Client: Which surface does this nanobody cover on its target, the DNA mismatch endonuclease Vsr from Acidisoma cellulosilyticum?

Target sequence: MAAIRTGNTKPELAVRRALHARGFRYRLHVKALPGTPDLVMPGRRVAVFVHGCFWHGCLKCDRGIRRPKENAEFWAKKLTQNQARDSRNVVDLQALGWRVVTFWECDTRSKEKLESAIDGLQTFVRV

Starting nanobody: QVQLVESGGGLVQAGGSLRLSCAASGRTSGLVTMGWFRQAPGKEREFVAAIDVVTGSTYYADSVKGRFTISRDNAKNTVYLQMNSLKPEDTAVYYCAAKKTSLQTFGPEDFDYWGQGTQVTVSS

Predicted starting complex, target first:
Amino acid sequence: MAAIRTGNTKPELAVRRALHARGFRYRLHVKALPGTPDLVMPGRRVAVFVHGCFWHGCLKCDRGIRRPKENAEFWAKKLTQNQARDSRNVVDLQALGWRVVTFWECDTRSKEKLESAIDGLQTFVRV
Amino acid sequence: QVQLVESGGGLVQAGGSLRLSCAASGRTSGLVTMGWFRQAPGKEREFVAAIDVVTGSTYYADSVKGRFTISRDNAKNTVYLQMNSLKPEDTAVYYCAAKKTSLQTFGPEDFDYWGQGTQVTVSS
């Protein structure tokens, strides 16, 4: 295992499984698109990211809000870099005509939250 | 062209409740974040609450956590702000705002579309 995997995380797999169960067709990890979205629906020009709450700094859950005290400067810098990259990727995708949706890890932790989020995505894709 | 129309403002006694609504119309395709700001006389417009209308994720300013609840009805392109345990310092014009990004940035400059505002007055 020479490299750190950036795809197929547990939250990503949960989203994919829920989408597949509803008959959605999607493509995975399209490298030609800014940020290599975790999945895309080309026919509706929708790109989906599934973010780890710690790594991307979720503002709504403990995993994203609580920050390491040890090496705090290093982790703060890393978080800022990740968030700047996230912002850049969204802007670039929208400039290419894509609509962008982000699922957070905490949105996938319960079946109820995940199903509600997928309901919202289904409505969003149809328009 | 996205139009946002607020309703539900009014006069209420301290400790009371109000529910604000914001209906989005026009070219709403791609709207991801809707939320509320407020502005009291002589003060800057401040963030109150936001919701990702796709995923249902919610965000709140510290001053309103536990008292205000934001929710959505995607069939109506409408978001709601339930305001409980109202205080005189909640008195302000409340503005609905929206954007087509899921970025967790909640300054006024981060939102692209704005309503005309609705007055909420909390008497002591």

Consultant: It covers the target's strand around R99 to W104, nearby helices bearing V90, D107 and F124, and the loop containing L59 and K60. Numbering runs sequentially along each chain, without an antibody scheme. All structures and effects here come from computation, not experiment.

Client: Is predicted binding enhanced by K100->R in the binder's CDR3?

Consultant: No, essentially unaltered. Both residues hydrogen-bond to the target's Q94 through their backbone, so swapping the positive side chain probably matters little. We keep lysine.

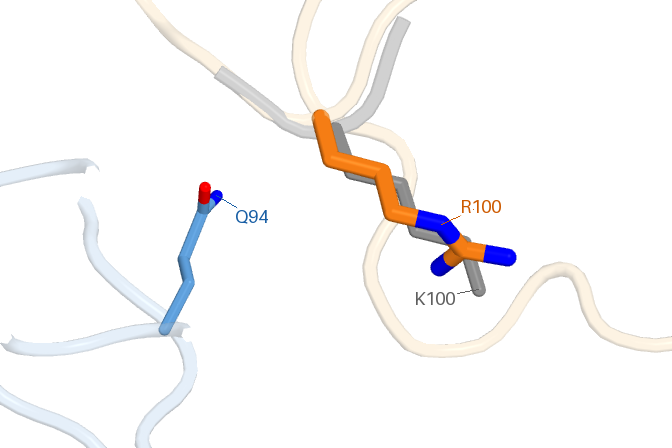
K100->R beside the target's Q94, with the old side chain gray, the new one orange and target residues blue. The close-ups each come from a single predicted structure, whose polar contacts are dashed; the text counts only contacts that most of the models share.

Client: Is G30->V in CDR1 expected to bind worse than the running best?

Consultant: No, they're comparable. Glycine only grazes the target's R99 and F124, and valine only grazes R99, so the added bulk finds little use. Glycine stays.

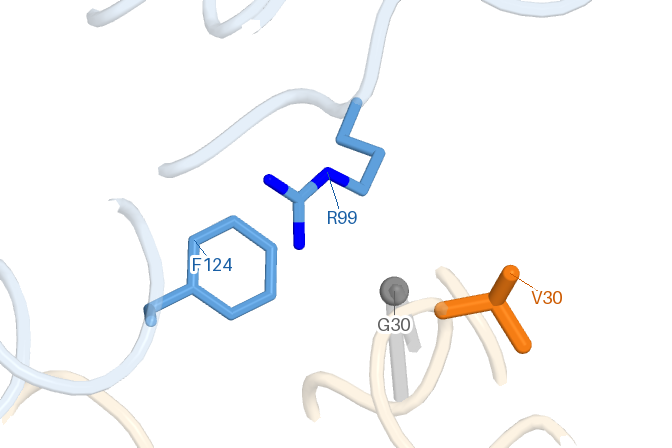
G30->V with the target's R99 and F124.

Client: We are deciding what to keep, so should V54->S in CDR2 bind worse?

Consultant: Yes, far worse in the prediction. Valine sits against the target's hydrophobic V101, L121 and F124, which a small polar serine probably suits poorly. The mutant has no reliably modelled placement, so its contacts are unknown. Valine stays.

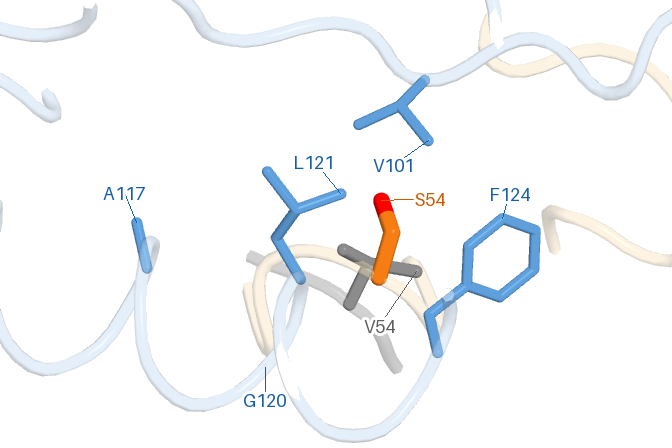
V54->S with the target's V101, L121 and F124.

Client: For S29->W in CDR1, which way does predicted binding move?

Consultant: Upward: it improves. Serine hydrogen-bonds to the target's R99. Tryptophan instead lies against R45 and R99 and hydrogen-bonds to the backbone of V127. Its broad ring plausibly suits arginine side chains while still offering a donor. This mutant becomes the running best.

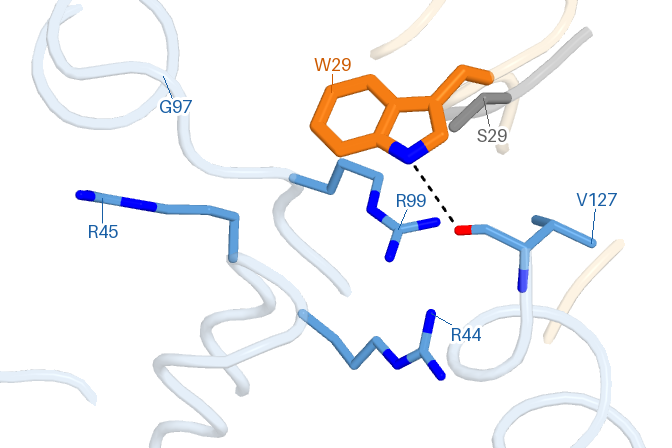
S29->W with the target's R45, R99 and V127.

Client: Is F106->I in CDR3 predicted to be better, worse or the same?

Consultant: About the same. Isoleucine keeps phenylalanine's hydrophobic contact with the target's L59. Elsewhere, CDR2 gains contacts while CDR3 loses some, perhaps cancelling out. We retain phenylalanine.

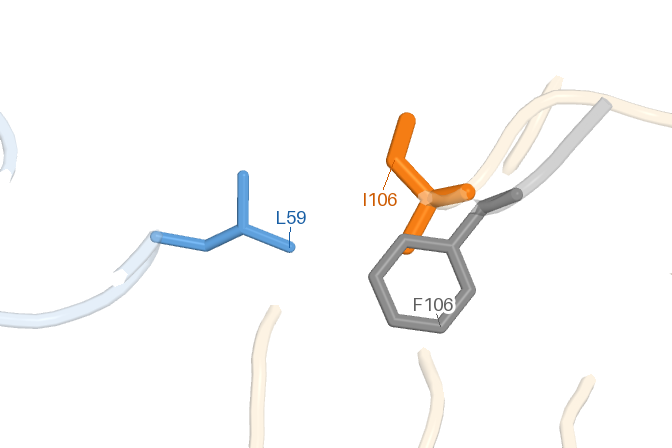
F106->I beside the target's L59.

Client: Does L103->K in CDR3 improve computed binding?

Consultant: No, it's roughly neutral. Leucine rests on the target's S87 and V90, whereas lysine hydrogen-bonds to S87. That may offset the lost packing and a couple of other lapsed CDR3 contacts. Leucine stays.

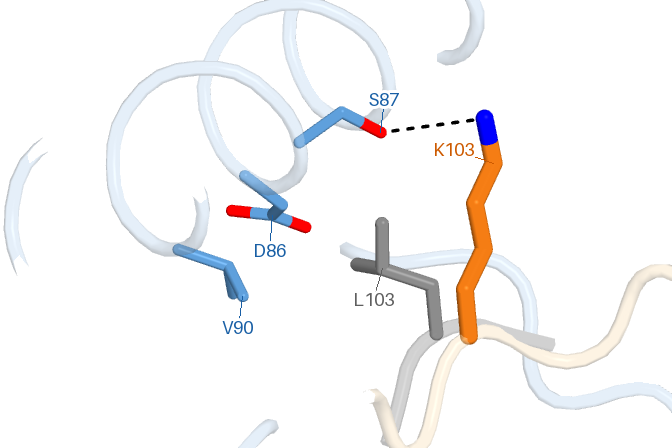
L103->K with the target's D86, S87 and V90.

Client: With W29 now in the binder, is predicted binding enhanced by V54->S?

Consultant: No, greatly diminished. Serine still touches the target's V101 and F124, but trades packing on L121 for a backbone-to-backbone hydrogen bond. The binder's W29 also loses the target's R45, and its T55 loses A117. New contacts elsewhere don't compensate, which suggests this patch needs a nonpolar partner. We keep valine.

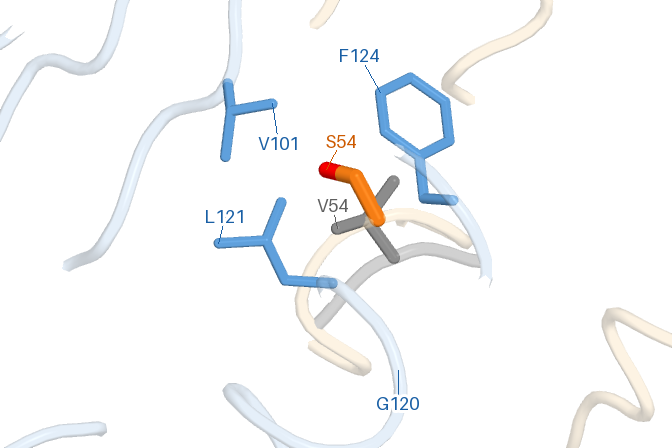
V54->S with the target's V101, G120, L121 and F124.

Client: Is S102->G in CDR3 expected to bind worse than the running best?

Consultant: No, it's better. Serine's hydrogen bond to the target's T102 gives way to one from the glycine backbone to the target's W104, and the binder's T55 gains contact with the target's F103. Removing the side chain may let the loop settle more comfortably. G102 joins W29 in the running best.

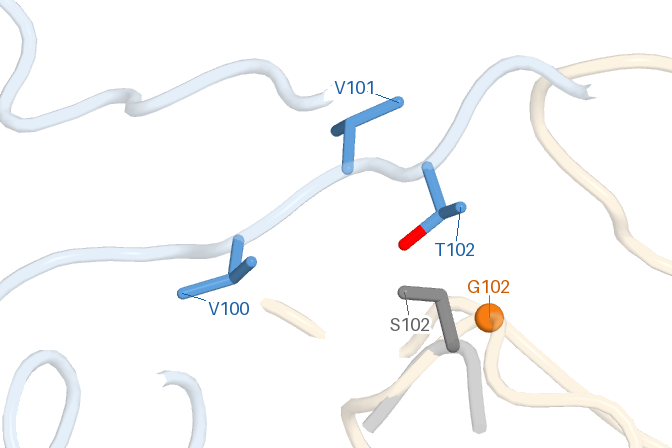
S102->G with the target's V100, V101 and T102.

Client: Should F106->L bind worse than that design?

Consultant: Yes, it is predicted to be worse. Leucine still meets the target's L59, but the binder's T101 loses V90, and its L103 loses D86 and S87. CDR3 may shift, though the contacts don't show why leucine costs more than isoleucine did on an earlier design. Phenylalanine stays.

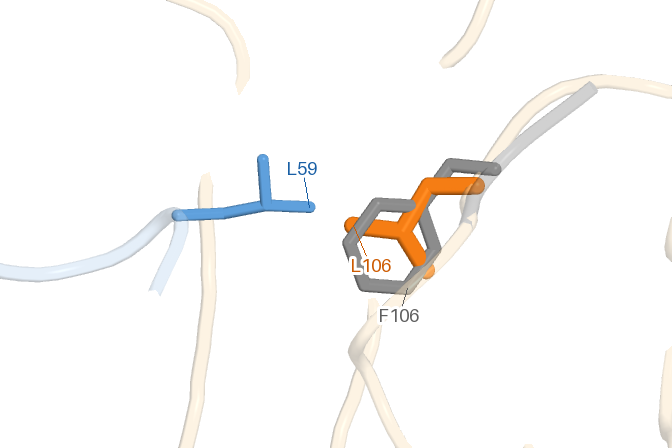
F106->L beside the target's L59.

Client: Which direction does computed binding take with T58->A in CDR2?

Consultant: Neither. Both residues only brush the target's K60, so there seems little to lose in this design. Threonine remains.

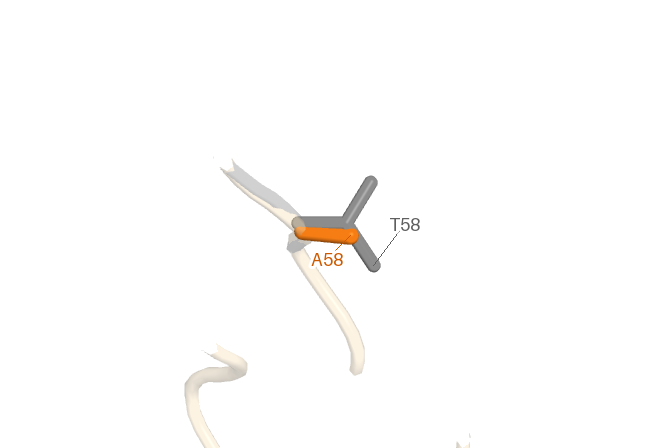
A close-up of T58->A, with no target residue near enough to be drawn.

Client: Is Q104->M in CDR3 better, worse or the same in the prediction?

Consultant: Worse. Glutamine fits against the target's C58, L59 and W104 and hydrogen-bonds to the L59 backbone. Methionine keeps that packing and adds K60, but lacks the amide, and the lost bond probably outweighs the extra contact. We keep glutamine.

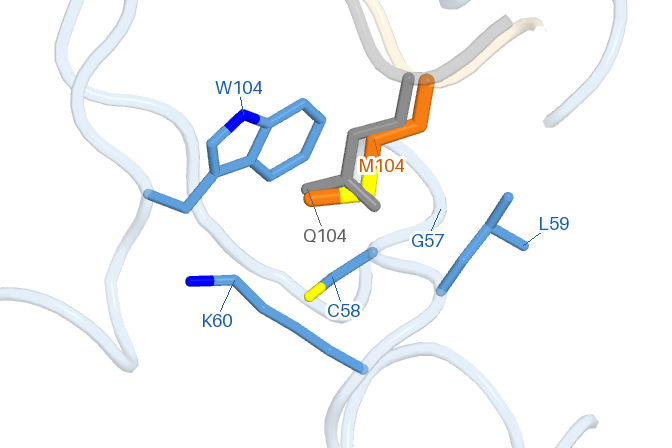
Q104->M with the target's C58, L59, K60 and W104.

Client: Does S57->R in CDR2 improve predicted binding?

Consultant: Yes. Serine touches the target's K60 and hydrogen-bonds to D107. Arginine keeps K60, reaches the target's W104 and forms a salt bridge with D107, so both length and charge probably help. The binder's T58 now hydrogen-bonds to K60, and its Q104 to the target's G57 backbone, although its T55 and L103 lose some packing. R57 is carried forward with W29 and G102.

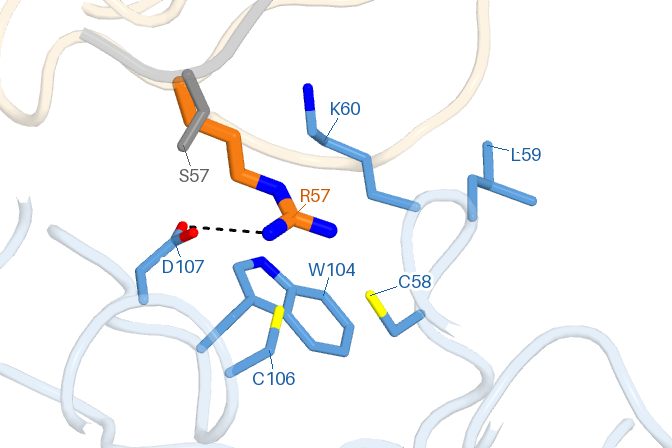
S57->R with the target's K60, W104 and D107.

Client: Is modelled binding enhanced by T55->V in CDR2?

Consultant: No, essentially unaltered. The similarly shaped valine keeps threonine's contact with the target's A117 and adds F103, while the binder's F106 loses L59. The hydroxyl seems dispensable, but threonine stays.

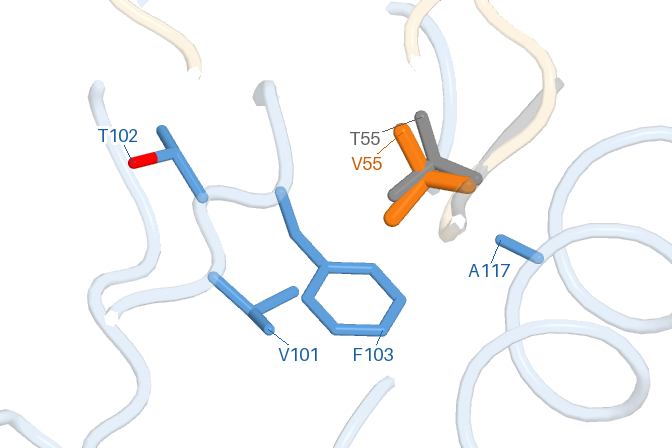
T55->V with the target's F103 and A117.

Client: Is T101->W in CDR3 expected to bind worse than the running best?

Consultant: Yes, worse. Threonine nestles against the target's V90. Tryptophan loses that contact and only skims Q94, and the binder's F106 comes off L59. The ring may be too large for this spot, so we keep threonine.

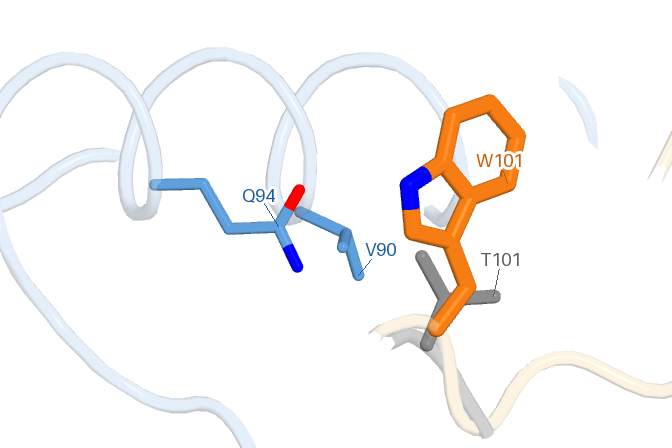
T101->W with the target's V90 and Q94.

Client: And should F106->G bind worse?

Consultant: Yes, worse by prediction. Glycine scarcely reaches the target's L59. The binder's L103 moves from S87 onto L59, while its T58 loses a hydrogen bond to K60 and its Q104 loses the one to G57. Despite some new contacts, removing the ring appears to unsettle the neighbouring residues. Phenylalanine stays.

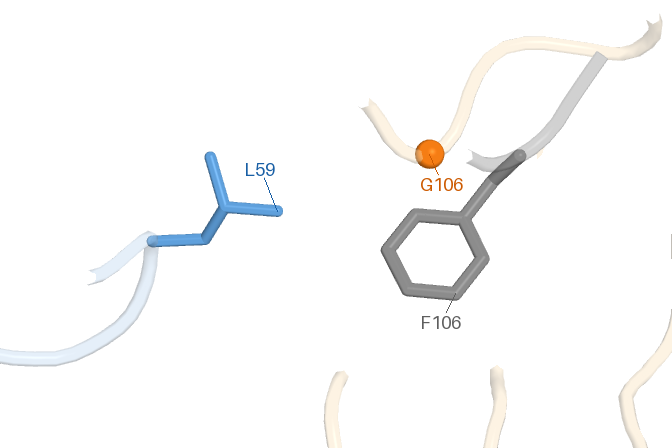
F106->G beside the target's L59.

Client: Which design is best overall?

Consultant: S29->W + S102->G + S57->R, which is predicted to bind far better than the start and has a confidently modelled interface.

Final sequence: QVQLVESGGGLVQAGGSLRLSCAASGRTWGLVTMGWFRQAPGKEREFVAAIDVVTGRTYYADSVKGRFTISRDNAKNTVYLQMNSLKPEDTAVYYCAAKKTGLQTFGPEDFDYWGQGTQVTVSS

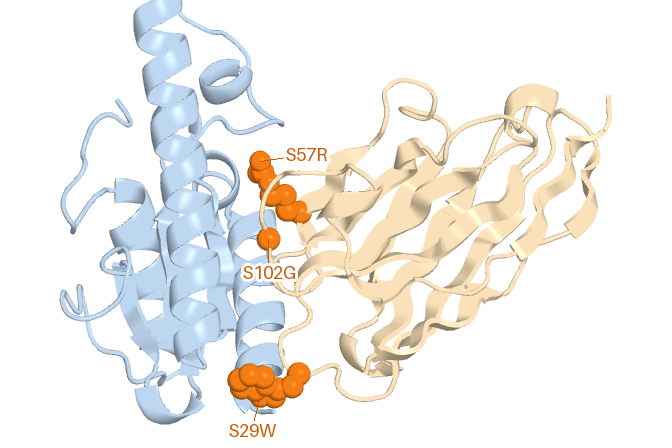
The final complex, with the target pale blue, the binder pale orange and the side chains that differ from the start as orange spheres.

Client: What does this target want from a binder?

Consultant: The predictions favor nonpolar valine at binder position 54 against the target's V101, L121 and F124, tryptophan at 29 over R45 and R99, and a long, positive arginine at 57 paired with D107. In CDR3 they favor compact threonine at 101 against V90, glycine at 102, and glutamine at 104 to hydrogen-bond with the target's loop backbone. Position 106 suits phenylalanine against L59, with isoleucine comparable in an earlier design.

The substitutions tried at binder positions 30, 55, 58, 100 and 103 make little predicted difference, though T58 gains its hydrogen bonds only after that comparison. The predictions argue against tryptophan at 101, methionine at 104, leucine or glycine at 106 and, most strongly, serine at 54.